Designing a nanobody against Elongin-B

The target was Elongin-B from Neoptera, a ubiquitin-like protein best known as the partner of Elongin-C. The binding site lay across a stretch of β-strand, a helix and nearby loops, and the binder was a nanobody of 120 residues.

Target sequence: MMDVFLMIRRKKLTIFTDAKDTTTVLELKKMIEGILKVPPPSQMLFNKDSQLMEDEKTLAEYGLTSATAKAQSPAPIGLALRKENGEFEALDLTPYSAPPDLPDVMKSQETNGQEQMDQH

Starting nanobody: EVQLVESGGGVVQPGGSLRLSCAASGFTVSINVMYWYRQAAGIERELIASITRSRTILYVDSVKGRFTISRDNSENTMYLQMNSLRAEDTGLYYCAADVKLGGRPIRQYWGQGTLVTVSS

Here is the predicted structure of the unmutated complex.
């Protein structure tokens, strides 16, 4: 299992995170829920080709690997949220500027010690 | 017993920089979701950046590339480095944290705020 680095974008916000290539799309939606307070059924995730990512599939099944999703060049993922009327918002496909560098907290600060997977 | 204390606000010229600190007590910053909000006069408090236990980072696009959220686990402190400040960044800046104490539900705690004024 390999580290992958993601840039998740929705309208006017950007979420930077790492994951494993074996992380499921549902697990990624649960991480997003922790920060945005939106449950997974109210989230839609899209890969760079605008394909809807299915909950039970892994990031690797969508071609997200340590070679394609690097800390200095995170892989883009689109996020659309369910609106108050129950329908999903349109995915914002506005071109992104060049990806930013990995935030300092992911480069120099330890948040969970040496291995992120050991917190079970 | 949980406390959050912001500092580092002040008056700065457009284009200038400030670093805000959020010193925490009663919980550990590395294992909690923490947030920076700002409130301009007459406007609702808005989320501008967030950081989670698993090194997930959120920015709103209006500050992305200019602001950097980080934390220092040895000092139990979260930071917001604000560069290229603009007049519209003027406001009261709050830190917040989602804290789980024992087996109780997660509660959100807030600091008192630190004022940032960007003016010539």
């Amino acid at each position: 299992m390999m580290d992958v680095f993601l840039m998740i974008r929705r309208k006017k916000l950007t979420i930077f995170t790492d994951a494993k290539d074996t992380t499921t799309v549902l697990e990624l939606k649960k991480m997003i829920e922790g920060i945005l307070k939106v449950p997974p059924p109210s989230q839609m995730l899209f890969n760079k080709d605008s394909q809807l990512m299915e909950d039970e599939k892994t990031l690797a099944e969508y071609g997200l690997t340590s070679a394609t999703a690097k800390a200095q060049s995170p892989a883009p993922i689109g996020l659309a949220l369910r609106k108050e009327n129950g329908e999903f918002e349109a995915l914002d496909l506005t071109p992104y500027s060049a990806p930013p560098d990995l935030p300092d907290v992911m480069k120099s600060q330890e948040t969970n010690g040496q291995e992120q997977m050991d917190q079970h | 017993e949980v406390q959050l204390v912001e500092s580092g606000g002040g008056v700065v010229q457009p284009g200038g920089s400030l670093r805000l600190s959020c010193a925490a007590s009663g919980f550990t910053v590395s294992i909690n979701v923490m947030y920076w909000y700002r409130q301009a006069a007459g406007i609702e408090r808005e989320l501008i950046a967030s950081i989670t236990r698993s090194r997930t980072i959120l920015y709103v696009d209006s500050v992305k590339g200019r602001f950097t959220i980080s934390r220092d686990n040895s000092e139990n402190t979260m930071y917001l480095q604000m560069n290229s400040l603009r007049a519209e960044d003027t406001g009261l800046y709050y830190c917040a944290a989602d804290v789980k104490l024992g087996g109780r539900p997660i509660r959100q705690y807030w600091g008192q705020g630190t004022l940032v004024t960007v003016s010539s």

Residues are numbered sequentially along each chain, not by an antibody scheme. All structures and outcomes here were computed, and none was measured in a laboratory.

At the start, the nanobody's CDR2 ran alongside target residues Thr14 to Thr17 and rested against target Ile35 in the helix. Framework residues extended this contact, while CDR1 and CDR3 reached target Lys37. Each design was made from, and compared with, the best so far, called the current lead.

1. Tyr35→Trp changed a CDR1 residue that hydrogen-bonded to target Lys37. The substitution was predicted to diminish binding and was set aside. The nanobody could no longer be placed reliably on the target. Tryptophan is bulkier and lacks tyrosine's hydroxyl, so it may have fitted poorly beside the lysine.

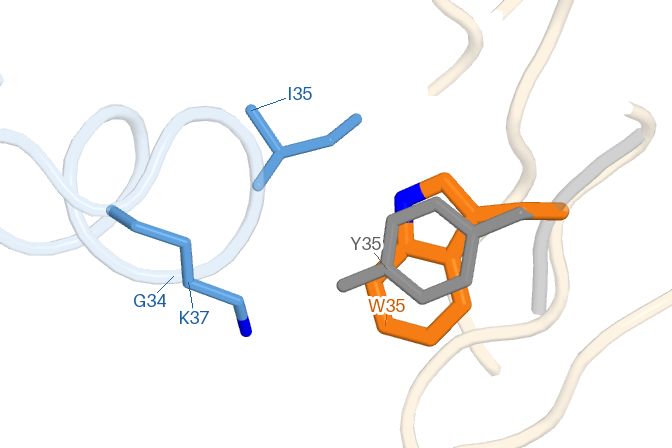
Tyr35→Trp is overlaid on the earlier pose near target Gly34, Ile35 and Lys37, with the old side chain gray, the new one orange and target residues blue. In every panel, a dashed line is a polar contact in that particular model; some don't hold up in repeat predictions, and the text doesn't count them.

2. Val33→His replaced a CDR1 residue that only grazed target Gly34. This design was inferior by the score and was dropped. The histidine hydrogen-bonded to target Lys37 and the backbone of Gly34, but the nanobody shifted, separating its Ser50 from target Ile35 and its Ile57 from target Pro103. The new bonds may not have repaid the disturbed packing.

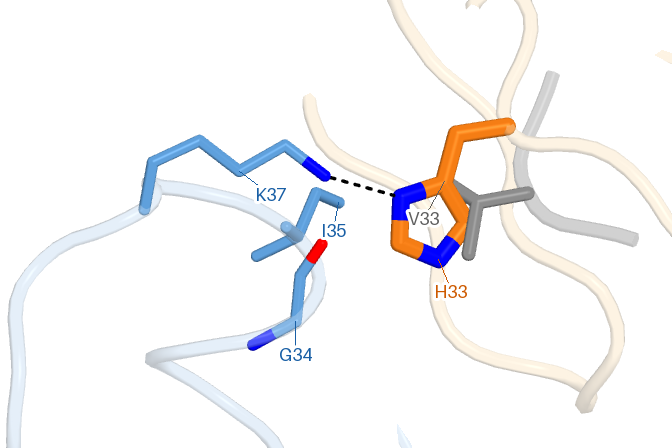
Val33→His is shown with target Gly34, Ile35 and Lys37.

3. Ile57→Ala shortened a CDR2 residue that shared a backbone hydrogen bond with target Phe16 and lay against target Pro103 and Val105. The predicted effect was strongly negative, and no dependable binding arrangement emerged. Alanine can make the same backbone bond, so the likely loss was isoleucine's nonpolar bulk or its preference for a strand conformation.

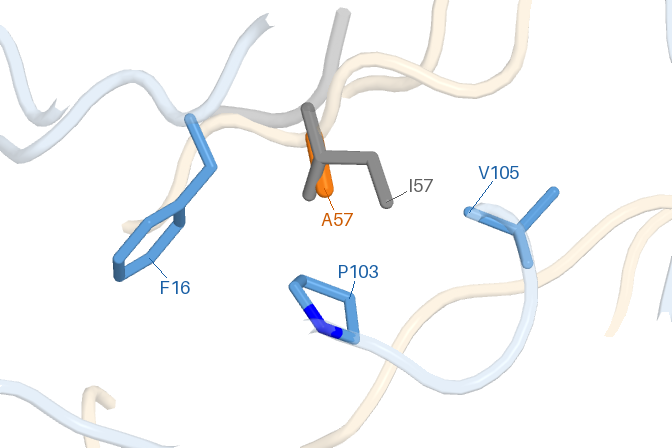
Ile57→Ala is overlaid on the earlier pose beside target Phe16, Pro103 and Val105.

4. Arg55→Asn altered a CDR2 residue that formed a salt bridge with target Asp18. The design was predicted to bind much more weakly, and its position on the target became uncertain. Short, neutral asparagine probably lacked the reach or charge that arginine supplied.

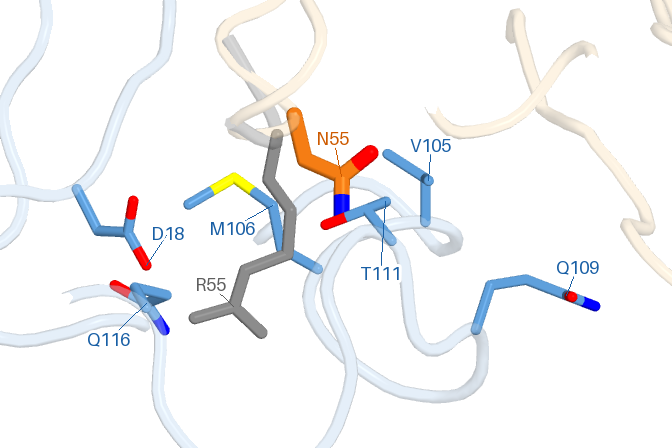
Arg55→Asn appears on the earlier pose with target residues including Asp18 and Gln116.

5. Leu58→Ser exchanged a CDR2 residue nestled among target Leu13, Ile15 and Ile35. It was predicted to be very harmful, leaving no well-defined complex. A small polar side chain was presumably a poor cover for this hydrophobic patch between strand and helix.

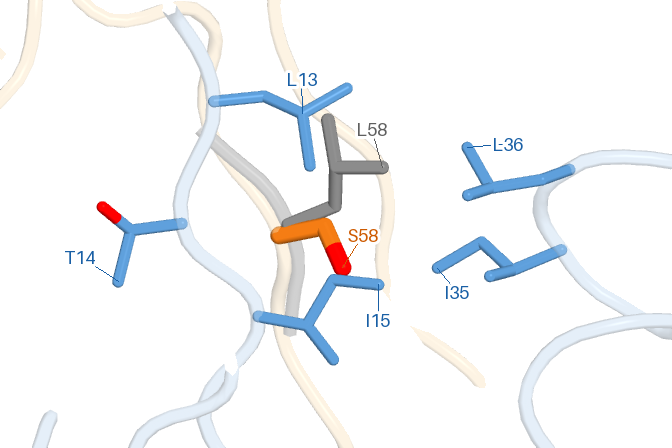
Leu58→Ser is set on the earlier pose near target Leu13, Ile15 and Ile35.

6. Arg53→Phe and Tyr59→Pro came together in CDR2. Arg53 had touched target Gln119, while Tyr59 had paired with the backbone of target Thr14 and leaned on target Phe16. The design was far inferior by the score and could not be positioned with confidence. Proline lacks a backbone amide hydrogen and tends to disrupt strand pairing, making it a plausible cause, though neither substitution was tested alone.

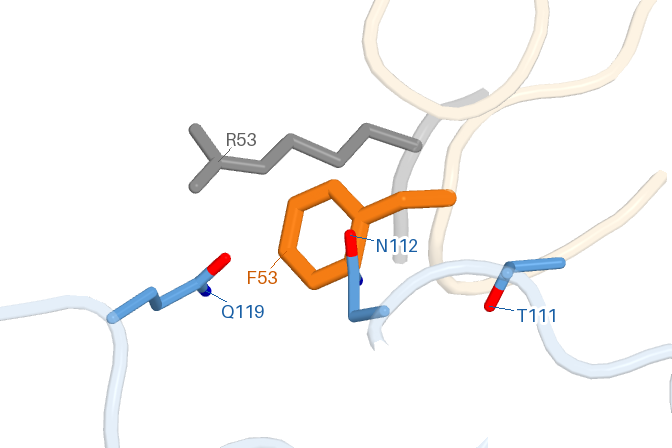
Arg53→Phe is overlaid on the earlier pose with target Thr111, Asn112 and Gln119.

7. Arg55→Tyr and Asp98→Gln replaced the CDR2 and CDR3 residues that formed salt bridges with target Asp18 and Lys37, respectively. Together they were predicted to diminish binding greatly, and the new contacts could not be established. Losing both charges may have been responsible, but their shares could not be separated.

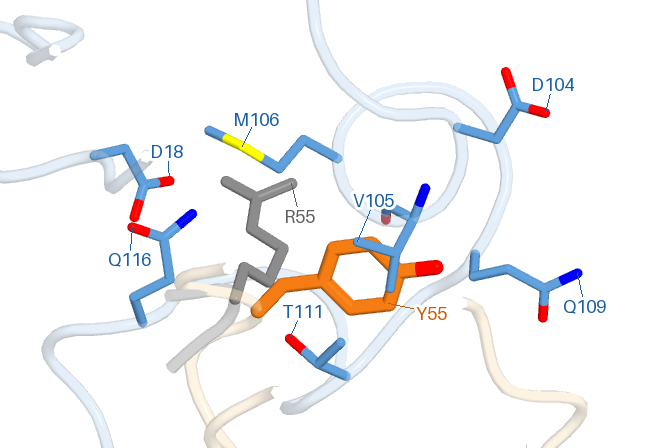
Arg55→Tyr appears on the earlier pose near target Asp18, Met106 and Gln116.

8. Ser54→Tyr was combined with Leu58→Val. In CDR2, Ser54 had brushed target Asp18, and Leu58 had covered target Leu13, Ile15 and Ile35. The pair was predicted to be harmless but offered no gain, so the starting nanobody remained the current lead. Valine kept those hydrophobic partners, and tyrosine only skimmed target Asp18 and Met117. As the nanobody shifted, its Val60 met target Lys12 and its Ser50 left target Ile35, so gains and losses may have balanced.

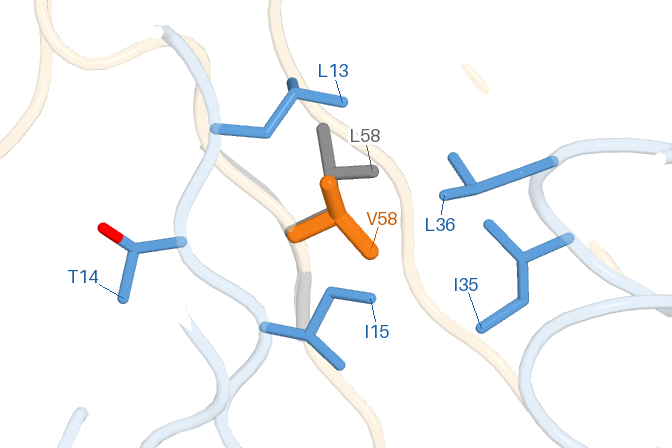
Leu58→Val is shown among target Leu13, Ile15, Ile35 and Leu36.

9. Asp98→Leu changed only the CDR3 salt-bridge partner of target Lys37. Predicted binding fell sharply, with no trustworthy placement of the nanobody. Both neutral replacements at this position had now appeared in far inferior designs, suggesting that the lysine needed a negative charge nearby.

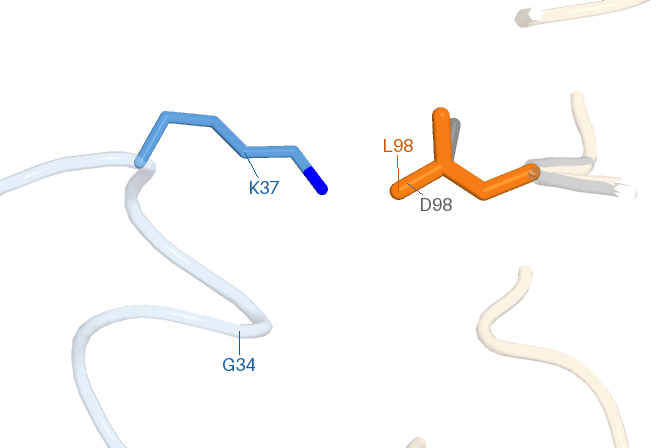
Asp98→Leu is overlaid on the earlier pose beside target Gly34 and Lys37.

10. Ile106→Glu altered a CDR3 residue with no consistent target contact. It was predicted to boost binding, and this design became the current lead. The glutamate formed a salt bridge with target Lys37, while a shift in pose took the nanobody's Ile57 away from target Pro103. The added charge pairing apparently outweighed that loss.

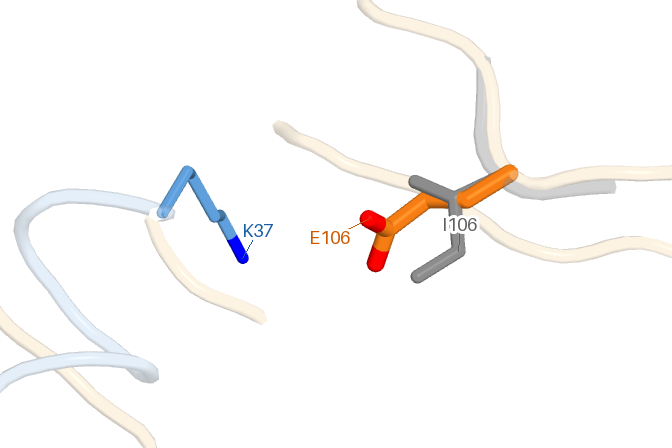
Ile106→Glu is shown with target Lys37, the earlier nanobody overlaid on the new pose.

11. Ile51→Leu and Tyr59→Arg were paired in CDR2. Ile51 had made glancing contact with target Ile35 and Asn112, while Tyr59 had bonded to the backbone of target Thr14 and rested on target Phe16. The predicted effect was strongly negative, and the binding geometry was unresolved. Arginine may have been a poor substitute for an aromatic ring beside the phenylalanine, although the leucine could also have contributed.

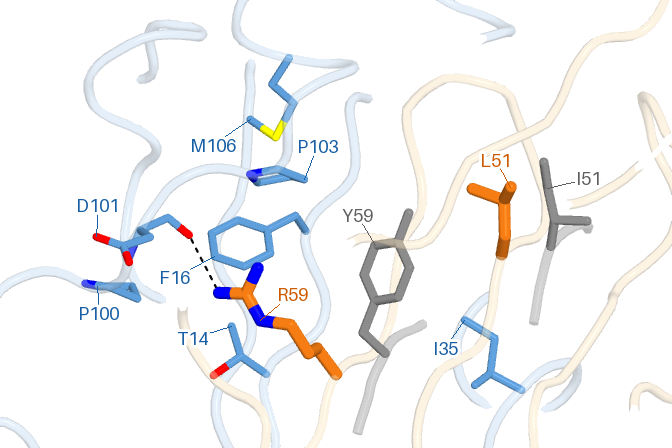
Tyr59→Arg and Ile51→Leu are shown with target residues including Thr14, Phe16 and Ile35.

12. Leu58→Val was now made alone, in a lead where Leu58 touched target Leu36 as well as Leu13, Ile15 and Ile35. The design was predicted to bind more weakly, so leucine stayed. Valine lost the contact with target Leu36, and the nanobody's Ser50 left target Ile35, although its Tyr35 regained a hydrogen bond to target Lys37. Valine's shorter reach probably mattered here. The neutral result in design 8 may have reflected the different starting pose or the accompanying tyrosine.

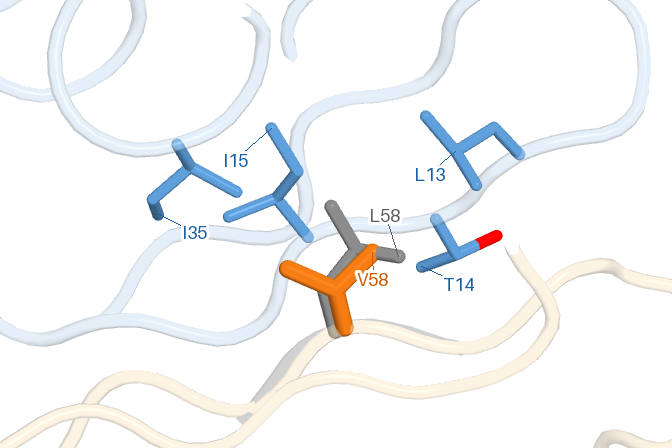
Leu58→Val is shown near target Leu13, Ile15 and Ile35, with the earlier nanobody laid onto the new pose.

13. Gln108→Arg changed a CDR3 residue that made no lasting contact with the target. The design was superior by the score and became the current lead, retaining Glu106. The pose shifted, but arginine only grazed target Lys37, so the contacts did not explain the gain.

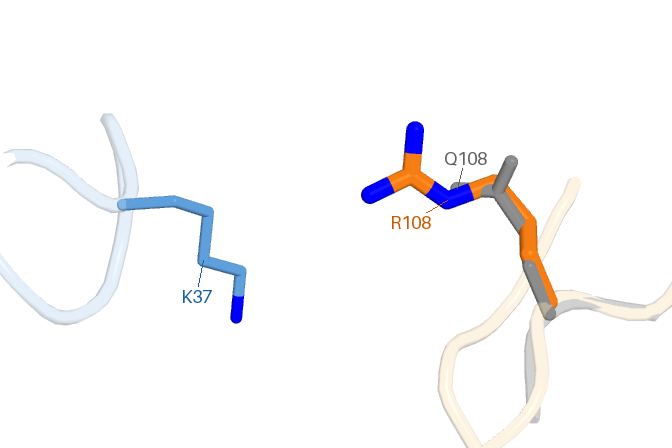
Gln108→Arg appears beside target Lys37, with the earlier nanobody superimposed on the new pose.

14. Ser30→Phe in CDR1 accompanied Ser50→Asp in CDR2. Ser30 had no regular partner, whereas Ser50 lay against target Ile35. The combination was predicted to be very harmful and yielded no convincing complex. Placing a charge against the hydrophobic isoleucine was a likely cost, but an effect of the phenylalanine could not be excluded.

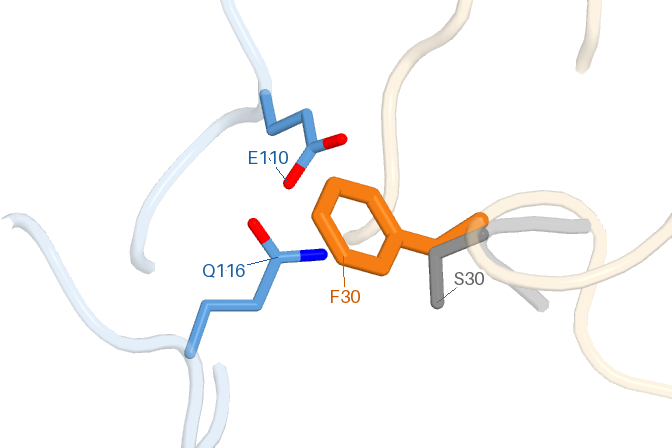
Ser30→Phe is overlaid on the earlier pose with target Glu110 and Gln116.

15. Arg55→Gly removed the CDR2 side chain that lay against target Asp18 and formed a salt bridge with it. This design was far inferior by the score, and its placement was unreliable. Like asparagine and tyrosine, glycine lacked arginine's long, charged side chain, which may have been the common problem. It could also have loosened the loop.

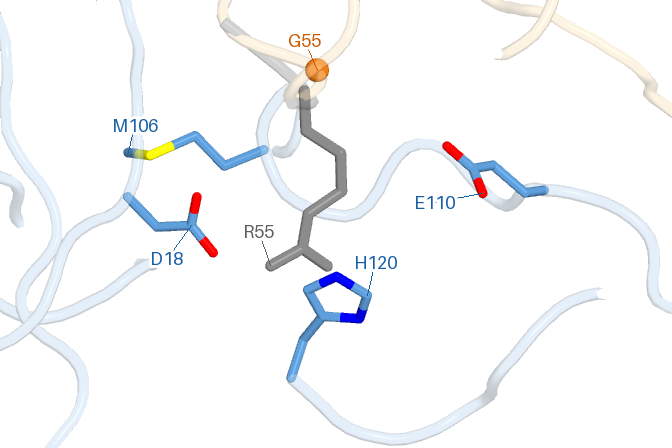
Arg55→Gly is set on the earlier pose near target Asp18, Met106, Glu110 and His120.

16. Asn32→Ser replaced a CDR1 residue without a stable target contact. The predicted effect was neutral, and the current lead was kept. Although the pose moved, serine found no steady partner either, consistent with a position contributing little to the interface.

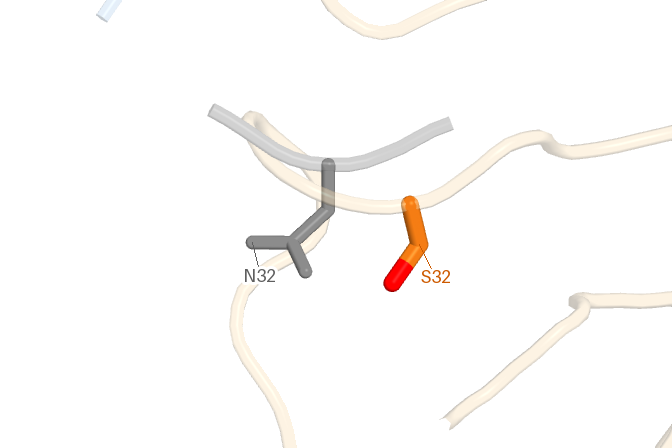
Asn32→Ser is shown with no target residue close enough to draw.

17. Val29→Phe in CDR1 was combined with Thr56→Ile in CDR2. Val29 had no persistent target contact, while Thr56 hydrogen-bonded to target Thr17 and touched both it and target Ile35. The design was predicted to bind more tightly and became the current lead. Isoleucine gave up the hydrogen bond but packed against target Thr17, Met31 and Ile35, while phenylalanine found no steady partner. Broader hydrophobic packing was a plausible reason, though neither substitution was isolated. The shifted pose also lost the salt bridge from nanobody Arg55 to target Asp18, suggesting that this bond was not the whole explanation for arginine's earlier value.

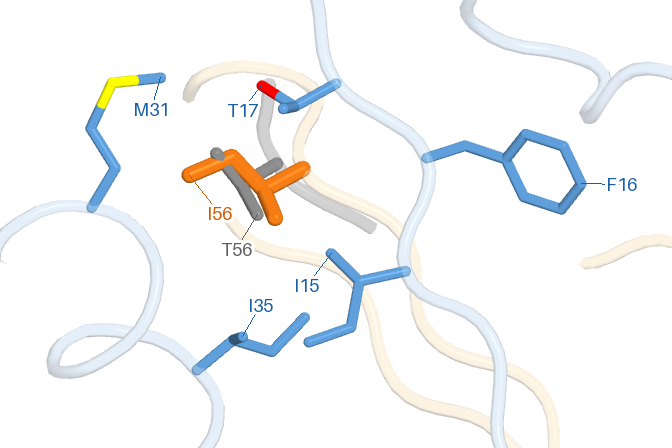
Thr56→Ile is shown with target Ile15, Phe16, Thr17, Met31 and Ile35.

Design 17 was the best overall, carrying Val29→Phe, Thr56→Ile, Ile106→Glu and Gln108→Arg. It was far superior to the starting nanobody by the score, and its interface was predicted with confidence.

Final nanobody: EVQLVESGGGVVQPGGSLRLSCAASGFTFSINVMYWYRQAAGIERELIASITRSRIILYVDSVKGRFTISRDNSENTMYLQMNSLRAEDTGLYYCAADVKLGGRPERRYWGQGTLVTVSS

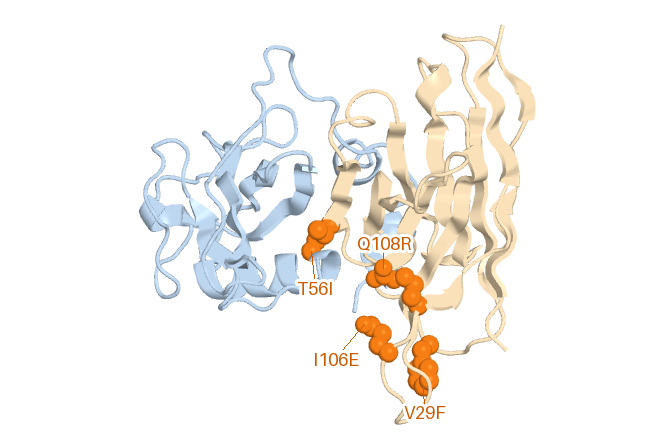
The whole final complex shows the target in pale blue and the nanobody in pale orange, with side chains that differ from the start as orange spheres.

Against this target, the predictions favored a binder that paired with the strand and covered the hydrophobic patch beside it. Nanobody Ile57, Tyr59 and Asp61 made backbone hydrogen bonds to target Phe16, Thr14 and Lys12, respectively, with support from framework Lys64. Isoleucine was much preferred to alanine at binder position 57, and tyrosine remained the safest choice at 59, although it was only replaced in paired substitutions. The patch formed by target Leu13, Ile15, Met31 and Ile35 suited nonpolar side chains with enough reach: leucine at binder position 58 and probably isoleucine at 56, with the small, neutral Ser50 and Thr52 alongside.

The predictions also favored acidic residues at binder positions 98 and 106, facing target Lys37, and arginine at 55 and 108 for less certain reasons. They argued against shortening binder residues 57 or 58, removing the charge at 55 or 98, and introducing histidine at 33 or tryptophan at 35. More tentatively, they disfavored a charge at binder position 50 and proline or arginine at 59.